# Substitutions in a nanobody against an archaeal RelE/ParE family toxin

The target is a RelE/ParE family toxin from an archaeal type II toxin-antitoxin system.

Target sequence: MIYTLIFRENWDRYFSKMDRMTQERIWKKIMQLKNEGSYRGLRYGVNLCVVEVGQHRICFSVDEKQKTKKIYFIGDHKEYEKWYMSF

Starting nanobody, numbered sequentially rather than by an antibody scheme: EVQLQASGGGLVQPGGSLRLSCAASGIILSKYITSWYRQAPGKQREVVATISPLGLTYYQDSVEGRFTISRDMAKNTVYLQMNSLKPEDTAVYFCNAQTISYILIEYWGQGTQVTVSS

Predicted complex (target, then binder):
């Protein structure tokens, strides 16, 4: 099953500043999200999923009806905690 | 009007090579995530390779090391160099361009048939 990716505004705020090798590893994981796979929601009342690539986290939501995955955030653990706490 | 024109398919023996081309008009391809997909008879369409606006690449495991995606900015064209072809690579190949933004827009090219057979 293939999902179409949607990239939220500012999804790449920290991603664009990462070194090339880190960007390549994360990009590979992002492209793998196009295929159906296991994921786990992280917040009550919100279908928000997180996957890890080394010390970085990719945060996304899944719309099973439209077969889309919306990328909200990519960052290291400190950046993720800051982003997460702003909810 | 946006058009993606895929070409370069054909019949080739196992171990041979082909180069697919996808020329675009109406958009600047380098601003999009561009991809090659393929679909074999009776199977779902699958992503084979992608290249991002920043030049980041992705390859399906079964083709990594054999296929190379690249682009020519001056010709507004994306390529798929396919080496060491196997019968399992037989499929119709499609090029795709998608926005890298909140507003999803996708463009698809016509398919080009690749057949690998002795």
């Amino acid at each position: 099953m293939i999902y179409t990716l949607i990239f939220r505004e500012n999804w790449d705020r920290y991603f664009s500043k990462m070194d090339r090798m880190t960007q390549e590893r994360i990009w590979k994981k992002i492209m793998q999200l196009k295929n159906e796979g296991s994921y786990r929601g992280l917040r009550y009342g919100v279908n928000l999923c997180v996957v890890e690539v080394g010390q970085h986290r990719i945060c996304f939501s899944v719309d099973e009806k439209q077969k889309t995955k919306k990328i909200y955030f990519i960052g290291d653990h400190k950046e993720y905690e800051k982003w997460y706490m702003s909810f | 009007e946006v058009q993606l024109q895929a070409s370069g398919g054909g019949l080739v023996q196992p171990g041979g090579s082909l180069r697919l081309s996808c020329a675009a008009s109406g958009i600047i391809l380098s601003k999009y995530i561009t991809s090659w997909y393929r679909q074999a008879p009776g199977k779902q369409r699958e992503v084979v390779a992608t290249i991002s606006p920043l030049g980041l690449t992705y390859y399906q495991d079964s083709v990594e090391g054999r296929f190379t995606i690249s682009r020519d900015m001056a010709k507004n064209t994306v390529y798929l160099q396919m080496n060491s072809l196997k019968p399992e690579d037989t499929a119709v190949y499609f090029c795709n361009a998608q926005t890298i933004s909140y507003i999803l827009i996708e463009y698809w090219g016509q398919g080009t048939q690749v057949t690998v057979s002795s």

All structures and outcomes here are computed predictions, plausible but not checked by experiment.

## G55->P

Proline in place of G55, in the nanobody's CDR2, is predicted to bind about as well as the starting design. Position 55 keeps its backbone hydrogen bond to target R20, while the neighbouring binder residue L54 loses its own. The loop seems to tolerate a stiffer residue without profiting from it, and the starting design remains the parent.

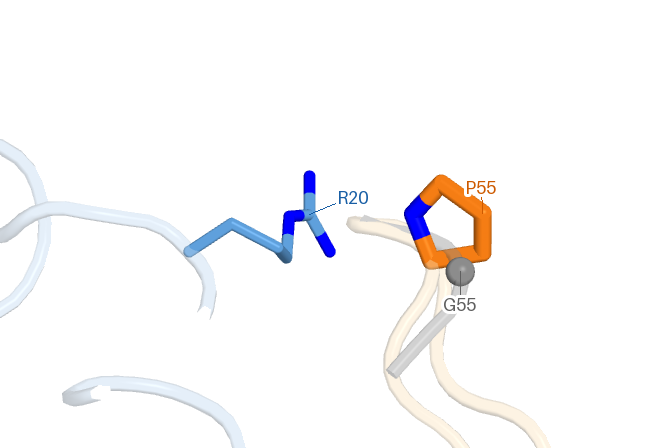
G55->P beside target R20, with the old side chain in gray, the new one in orange and target residues in blue. Throughout, dashed lines are the polar contacts of just the one model drawn; the text follows the consensus of the predictions, so the two can differ.

## Y102->I

Swapping Y102 in CDR3 for isoleucine leaves predicted affinity essentially unchanged. Both residues make a backbone-to-backbone hydrogen bond with target F7 and rest against target R8. The aromatic ring apparently offers nothing here that a branched aliphatic side chain cannot, and the substitution is not kept.

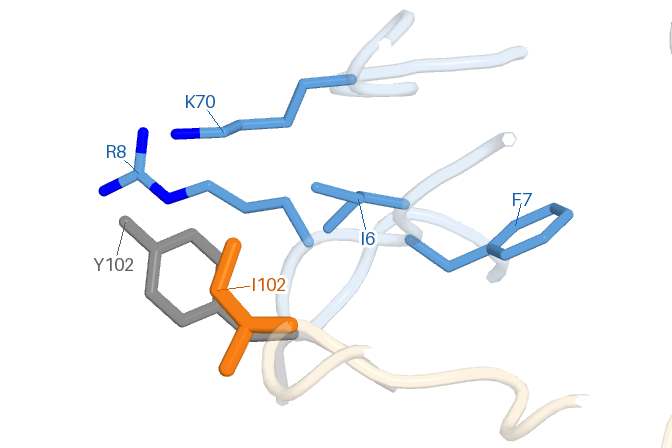
Y102->I with target I6, F7, R8 and K70.

## L54->F

The calculation has no real preference between L54 and phenylalanine at this CDR2 position. The backbone hydrogen bond to target R20 persists, and the larger ring now reaches target W11. That extra aromatic contact brings no evident benefit, so the parent keeps its leucine.

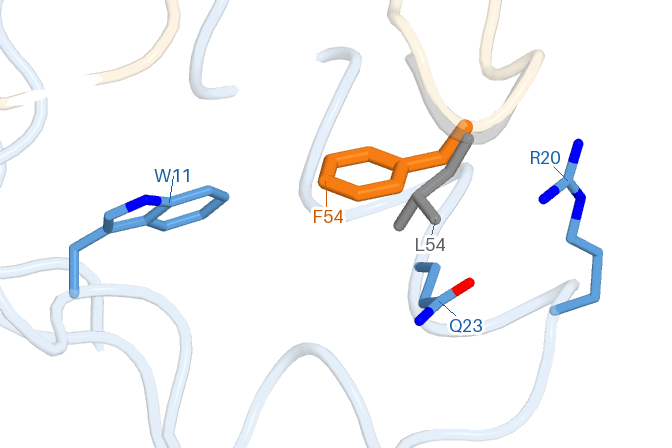
L54->F with target W11, R20 and Q23.

## Y102->E

Glutamate at CDR3 position 102 is predicted to bind better than the parent. It preserves the tyrosine's backbone hydrogen bond with target F7 and its packing against target R8, and adds a salt bridge to that arginine. The carboxylate also comes near target E9, a like charge, but the attraction to R8 presumably outweighs the repulsion. This mutant becomes the parent.

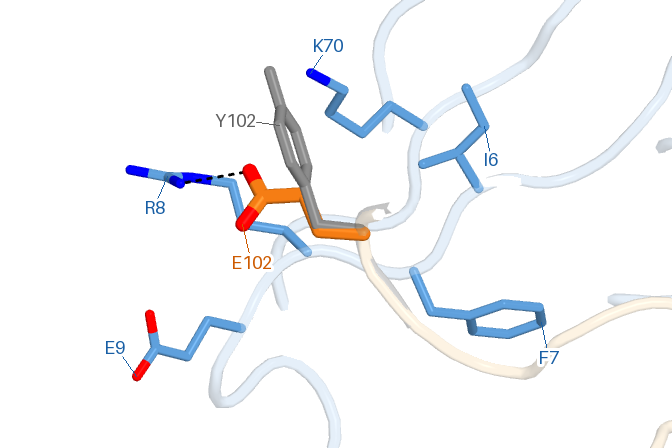
Y102->E with target I6, F7, R8, E9 and K70.

## G55->Y/I100->V/E102->S

This mutant, with one substitution in CDR2 and two in CDR3, is expected to reduce affinity. Binder Y55 retains the backbone hydrogen bond to target R20. The shorter V100 still meets target F7 and W11 but no longer reaches W27. Binder S102 keeps its backbone bond with target F7 while giving up both the packing and the salt bridge with R8.

Losing the charge pair is a plausible cause, though the three substitutions cannot be separated here. None is retained.

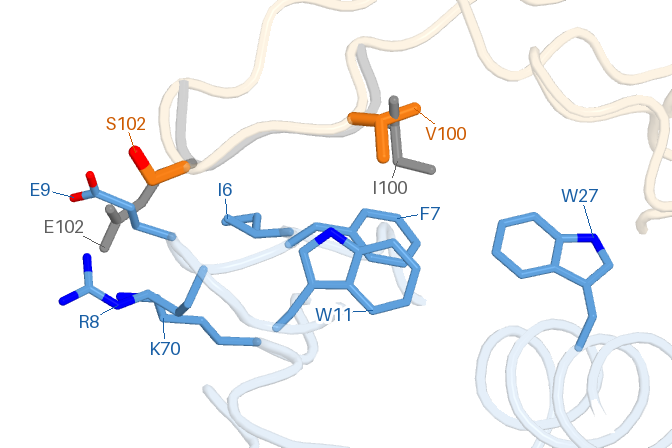
E102->S and I100->V with target residues including F7, R8, W11 and W27.

## L56->D/Y58->D/L104->T

Two aspartates in CDR2 and a threonine in CDR3 are strongly disfavored by the calculation, which finds no reliable placement for the mutant on the target. In the parent, L56 nestles among target F15, R20, Q23, E24 and W27, Y58 lies against target K28 and M31, and L104 covers target T4 and I6.

All three replacements are more polar, so they probably strip away useful nonpolar surface. Binder D56 could also be repelled by target E24. The parent stays as it is.

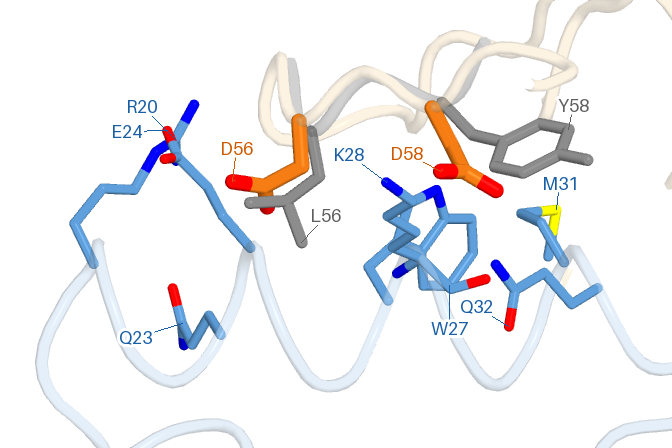
L56->D and Y58->D overlaid on the parent's pose, with target residues including R20, E24, W27, K28 and M31.

## T50->F

With phenylalanine replacing T50 in CDR2, the nanobody is predicted to bind far worse. The parent's small threonine sits against M31 on a target helix. The mutant has no dependable bound structure from which to read new contacts, but a reasonable inference is that the space beside M31 is too tight for a ring. Threonine stays.

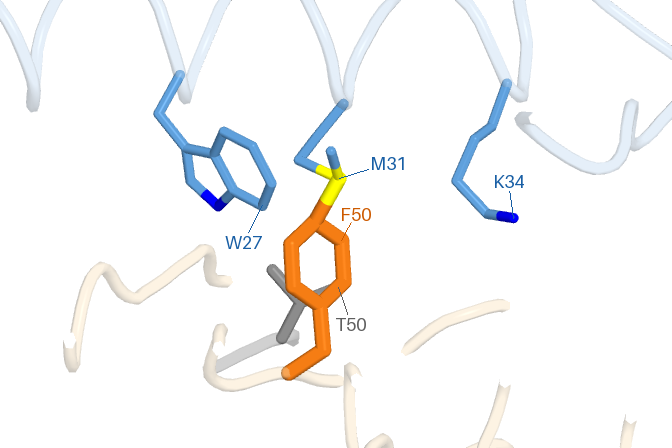
T50->F with target W27, M31 and K34.

## I100->L

Leucine in place of I100 in CDR3 is expected to make little difference to affinity. Isoleucine touches the target aromatics F7, W11 and W27, whereas leucine keeps F7 and W11 only. Reaching W27 from this position therefore looks dispensable, which also makes that lost contact a weak explanation for the earlier result with V100. The parent keeps I100.

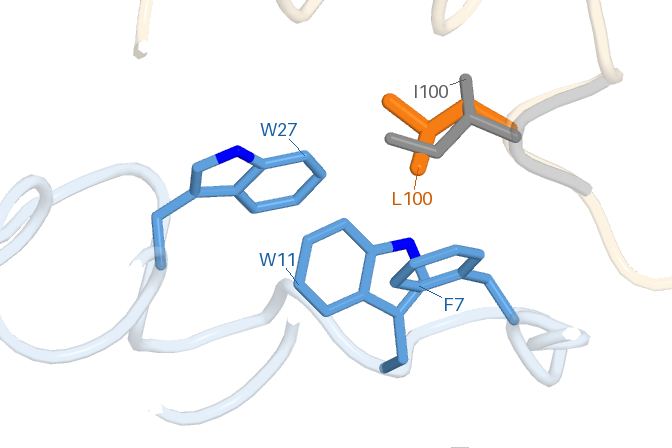
I100->L with target F7, W11 and W27.

## I33->L/T34->V/S52->N

These substitutions, two in CDR1 and one in CDR2, are together favored by the calculation. Position 33 shifts from target F7 and W27 to W27 and M31, which still gives it hydrophobic partners. Position 34 has no lasting contact with the target before or after. Binder N52 leans on target W27 as the serine does, and elsewhere binder S101 loses its backbone hydrogen bond with target F7.

A better fit around target W27 is possible, but the contacts do not clearly explain the gain or single out one substitution. All three join E102 in the new parent.

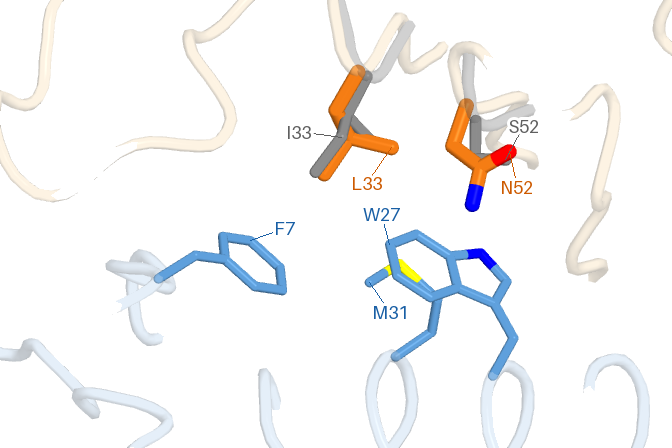
I33->L and S52->N with target F7, W27 and M31.

## L56->I/Y58->R/S101->N

Changing these two CDR2 residues along with S101 in CDR3 is expected to reduce affinity sharply, and the mutant's bound position is too uncertain to interpret. The parent's S101 only grazes target I6 and F7, while L56 and Y58 lie along the target's helical surface.

Isoleucine branches closer to the backbone and may fit the leucine's site poorly, and R58 would bring a positive charge near target K28. Neither idea is tested separately, and the set is dropped.

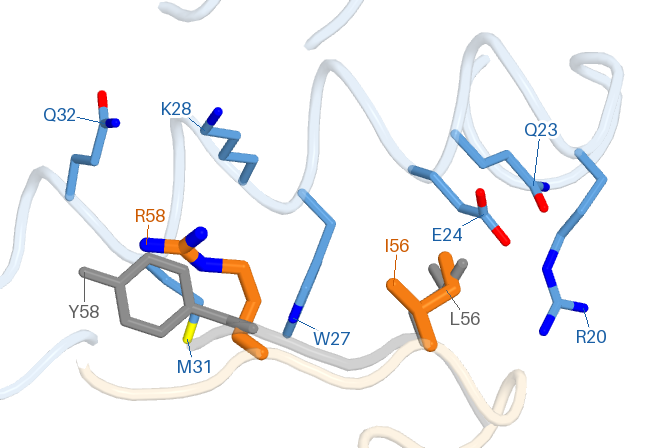
L56->I and Y58->R with target residues including R20, E24, W27, K28 and M31.

## L33->Y

Tyrosine at CDR1 position 33 is predicted to bind much worse than the parent. It keeps leucine's contacts with target W27 and M31, adds packing against F7, and hydrogen bonds to K34. Further hydrogen bonds appear between binder T50 and target W27, and between the backbones of binder S101 and target F7.

These contacts do not explain the loss. Crowding or the cost of burying a hydroxyl might, so a richer set of contacts need not mean a better design. L33 stays.

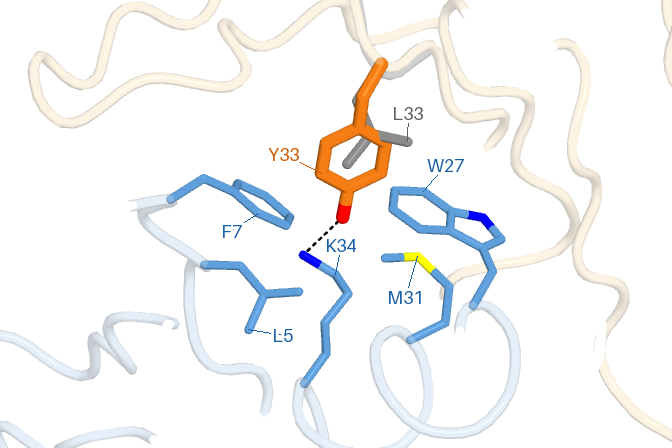
L33->Y with target L5, F7, W27, M31 and K34.

## N52->I

The calculation disfavors isoleucine in place of N52 in CDR2. Either side chain rests on target W27, but the surroundings rearrange. Binder L33 trades target M31 for F7, binder T50 gains a hydrogen bond to target W27, and binder D61 forms a salt bridge with target K28.

No clear cause emerges from these changes. A compact polar residue may suit this spot better than a branched hydrophobic one, and the parent keeps asparagine.

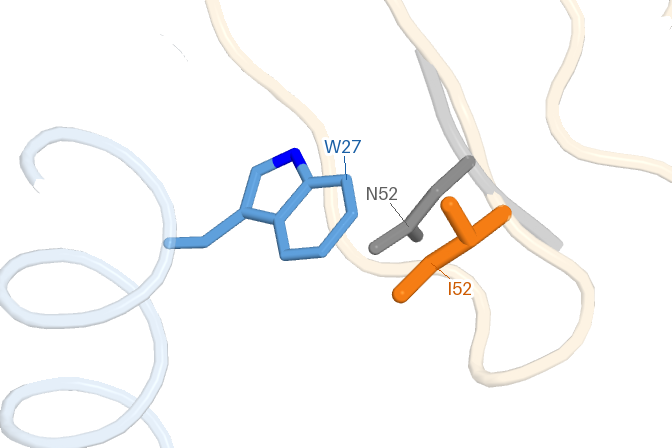
N52->I beside target W27.

## E102->F

Replacing E102 in CDR3 with phenylalanine is expected to lower affinity. The ring lies against target R8 and E9, and the backbone hydrogen bond with target F7 survives. Removing the charge relieves any repulsion from E9 but also abolishes the salt bridge with R8, which seems to matter more. Glutamate is retained.

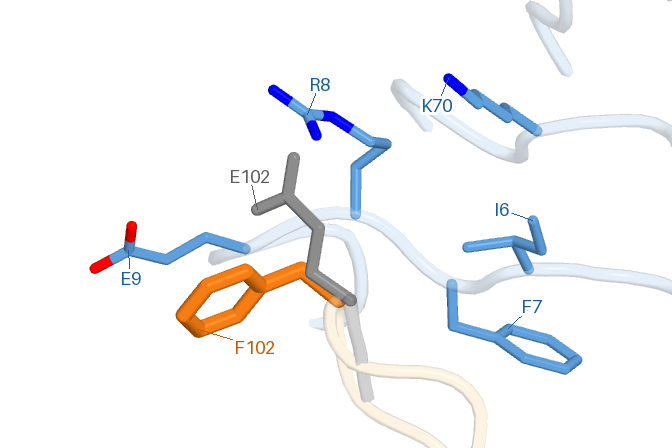
E102->F with target I6, F7, R8, E9 and K70.

## E102->Y

A mutant that restores the original tyrosine at position 102 is predicted to bind worse. Like phenylalanine, it contacts target R8 and E9 and holds the backbone bond with F7, without a salt bridge. The preference for glutamate over tyrosine thus holds both before and after the changes at binder positions 33, 34 and 52, and E102 stays.

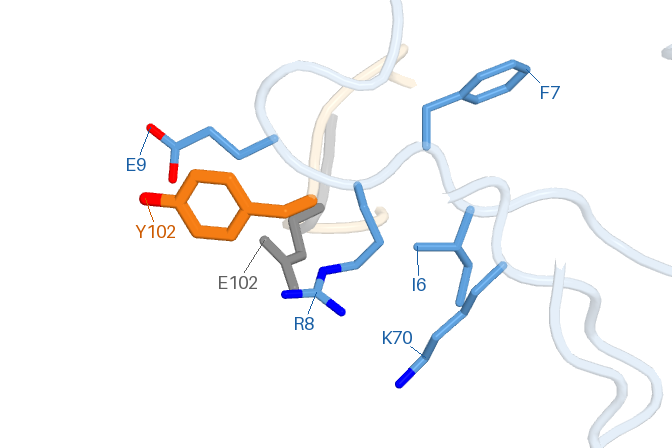
E102->Y with target I6, F7, R8, E9 and K70.

## L33->R

Arginine at position 33 in CDR1 is heavily disfavored by the calculation, and no trustworthy complex emerges. The parent's leucine sits against target W27 and M31, a largely nonpolar patch where a long, charged side chain would probably be costly to bury. Together with the tyrosine result, this suggests a site suited to a medium-sized aliphatic residue. The parent is unchanged.

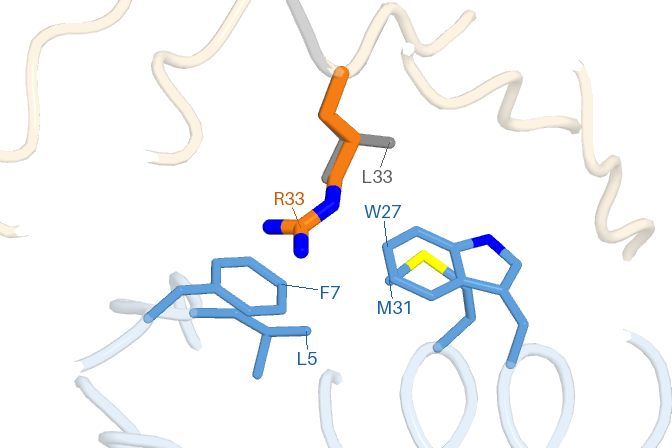
L33->R overlaid on the parent's pose, with target L5, F7, W27 and M31.

## G55->E/L104->F/E106->H

This combination of one CDR2 and two CDR3 substitutions is expected to reduce affinity. Locally, little changes: binder E55 keeps the backbone bond to target R20, F104 covers target T4 and I6 as leucine does, and H106 gives up only a glancing contact with target T4.

Farther away, binder Q44 loses its hydrogen bond to the backbone of target M1, and binder E64 loses its salt bridge with target K28. Binder I100 exchanges packing against target W11 for a backbone hydrogen bond to it. This pattern suggests a shift in how the nanobody sits, which cannot be traced to one substitution. None is kept.

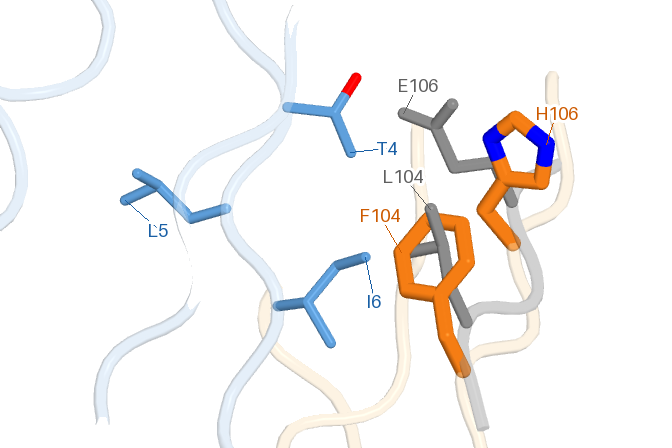
L104->F and E106->H with target T4, L5 and I6.

## N52->W/Y58->V/S101->L

This mutant, altered twice in CDR2 and once in CDR3, is predicted to bind far worse and cannot be placed on the target with confidence. Judging from the parent, tryptophan at binder position 52 could crowd target W27, and valine at 58 may be too short to span target K28 and M31. Leucine at 101 adds bulk where serine only brushes target I6 and F7. Any of these could contribute, and all are discarded.

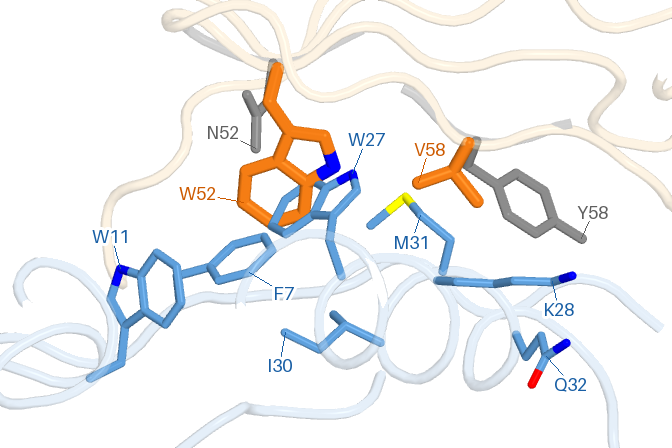
Y58->V and N52->W overlaid on the parent's pose, with target residues including W11, W27, K28 and M31.

## Q98->W

Tryptophan in place of Q98 in CDR3 is expected to reduce affinity greatly. The parent's glutamine hydrogen bonds to the backbone of L5, in a target strand, while the mutant yields no convincing bound arrangement. A bulky, rigid indole probably cannot reproduce that bond in the available space, so Q98 stays.

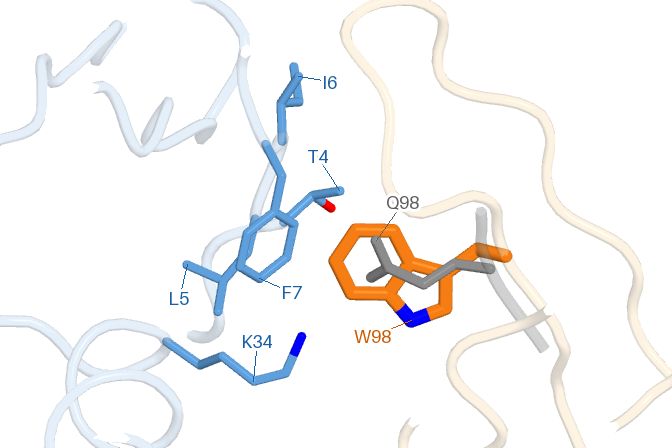
Q98->W with target T4, L5, I6, F7 and K34.

## N52->S/Y58->D/E102->Y

Reverting positions 52 and 102 while placing aspartate at CDR2 position 58 is strongly disfavored by the calculation. Binder S52 still touches target W27, although binder L33 no longer does. D58 keeps contact with target K28 and M31 and gains a salt bridge to K28. Y102 lies against target R8 and E9 but lacks the salt bridge to R8.

E102->Y alone carries a smaller penalty, so the substitution at 52, at 58 or both probably add to it, despite the new charge pair. The parent is retained.

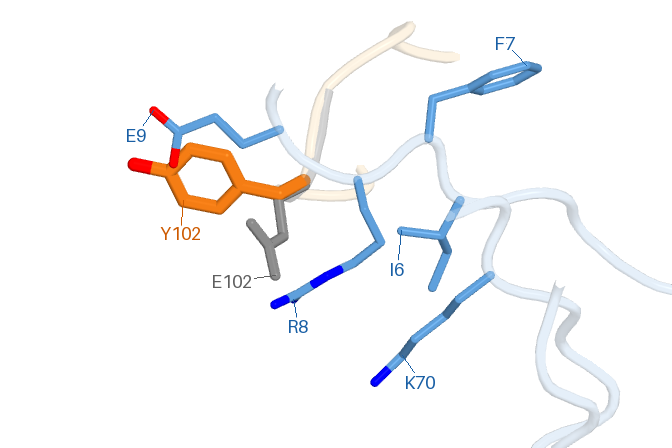
E102->Y in this triple mutant, with target I6, F7, R8, E9 and K70.

## The final design: I33->L/T34->V/S52->N/Y102->E

The best design combines Y102->E with I33->L/T34->V/S52->N. It is predicted to bind far better than the starting nanobody, and its interface is modelled with confidence.

Final sequence: EVQLQASGGGLVQPGGSLRLSCAASGIILSKYLVSWYRQAPGKQREVVATINPLGLTYYQDSVEGRFTISRDMAKNTVYLQMNSLKPEDTAVYFCNAQTISEILIEYWGQGTQVTVSS

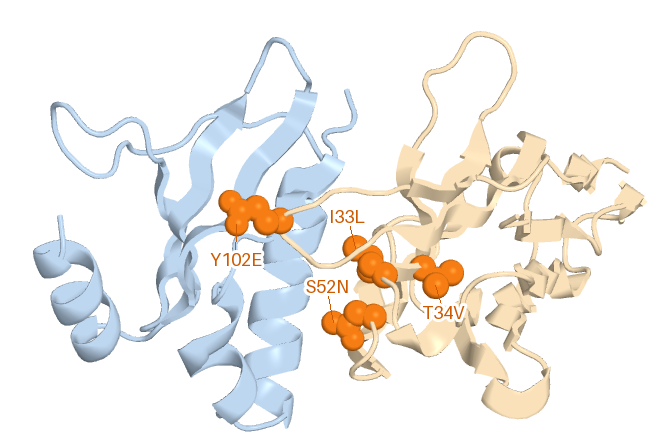
The whole final complex, with the target in pale blue, the binder in pale orange and the side chains that differ from the start as orange spheres.

## What this target wants from a binder

The predictions favor closely fitted side chains against the target helix that carries W27 and M31. On the binder, that means a medium aliphatic residue such as leucine at 33, a small threonine at 50, and asparagine in preference to isoleucine at 52. Binder L56 and Y58 extend the packing along this surface and look worth preserving, although they are only changed in combinations.

Along the target's strand and the loop after it, the favored design uses Q98 to hydrogen bond with the backbone of target L5, an aliphatic residue at 100 against target F7 and W11, and L104 over target T4 and I6. The clearest single gain is glutamate at 102, which pairs with target R8 while its backbone bonds to F7. In the framework, binder Y37, Q44 and E64 supply polar links to target K34, M1 and K28, respectively. Binder positions 54 and 55 meet target R20 through their backbones and tolerate the single substitutions tried.

The calculation argues against large aromatics at binder positions 33, 50 and 98, arginine at 33, and loss of the negative charge at 102. Extra contacts alone are a poor guide, since several mutants gain them and are still predicted to bind no better, or much worse.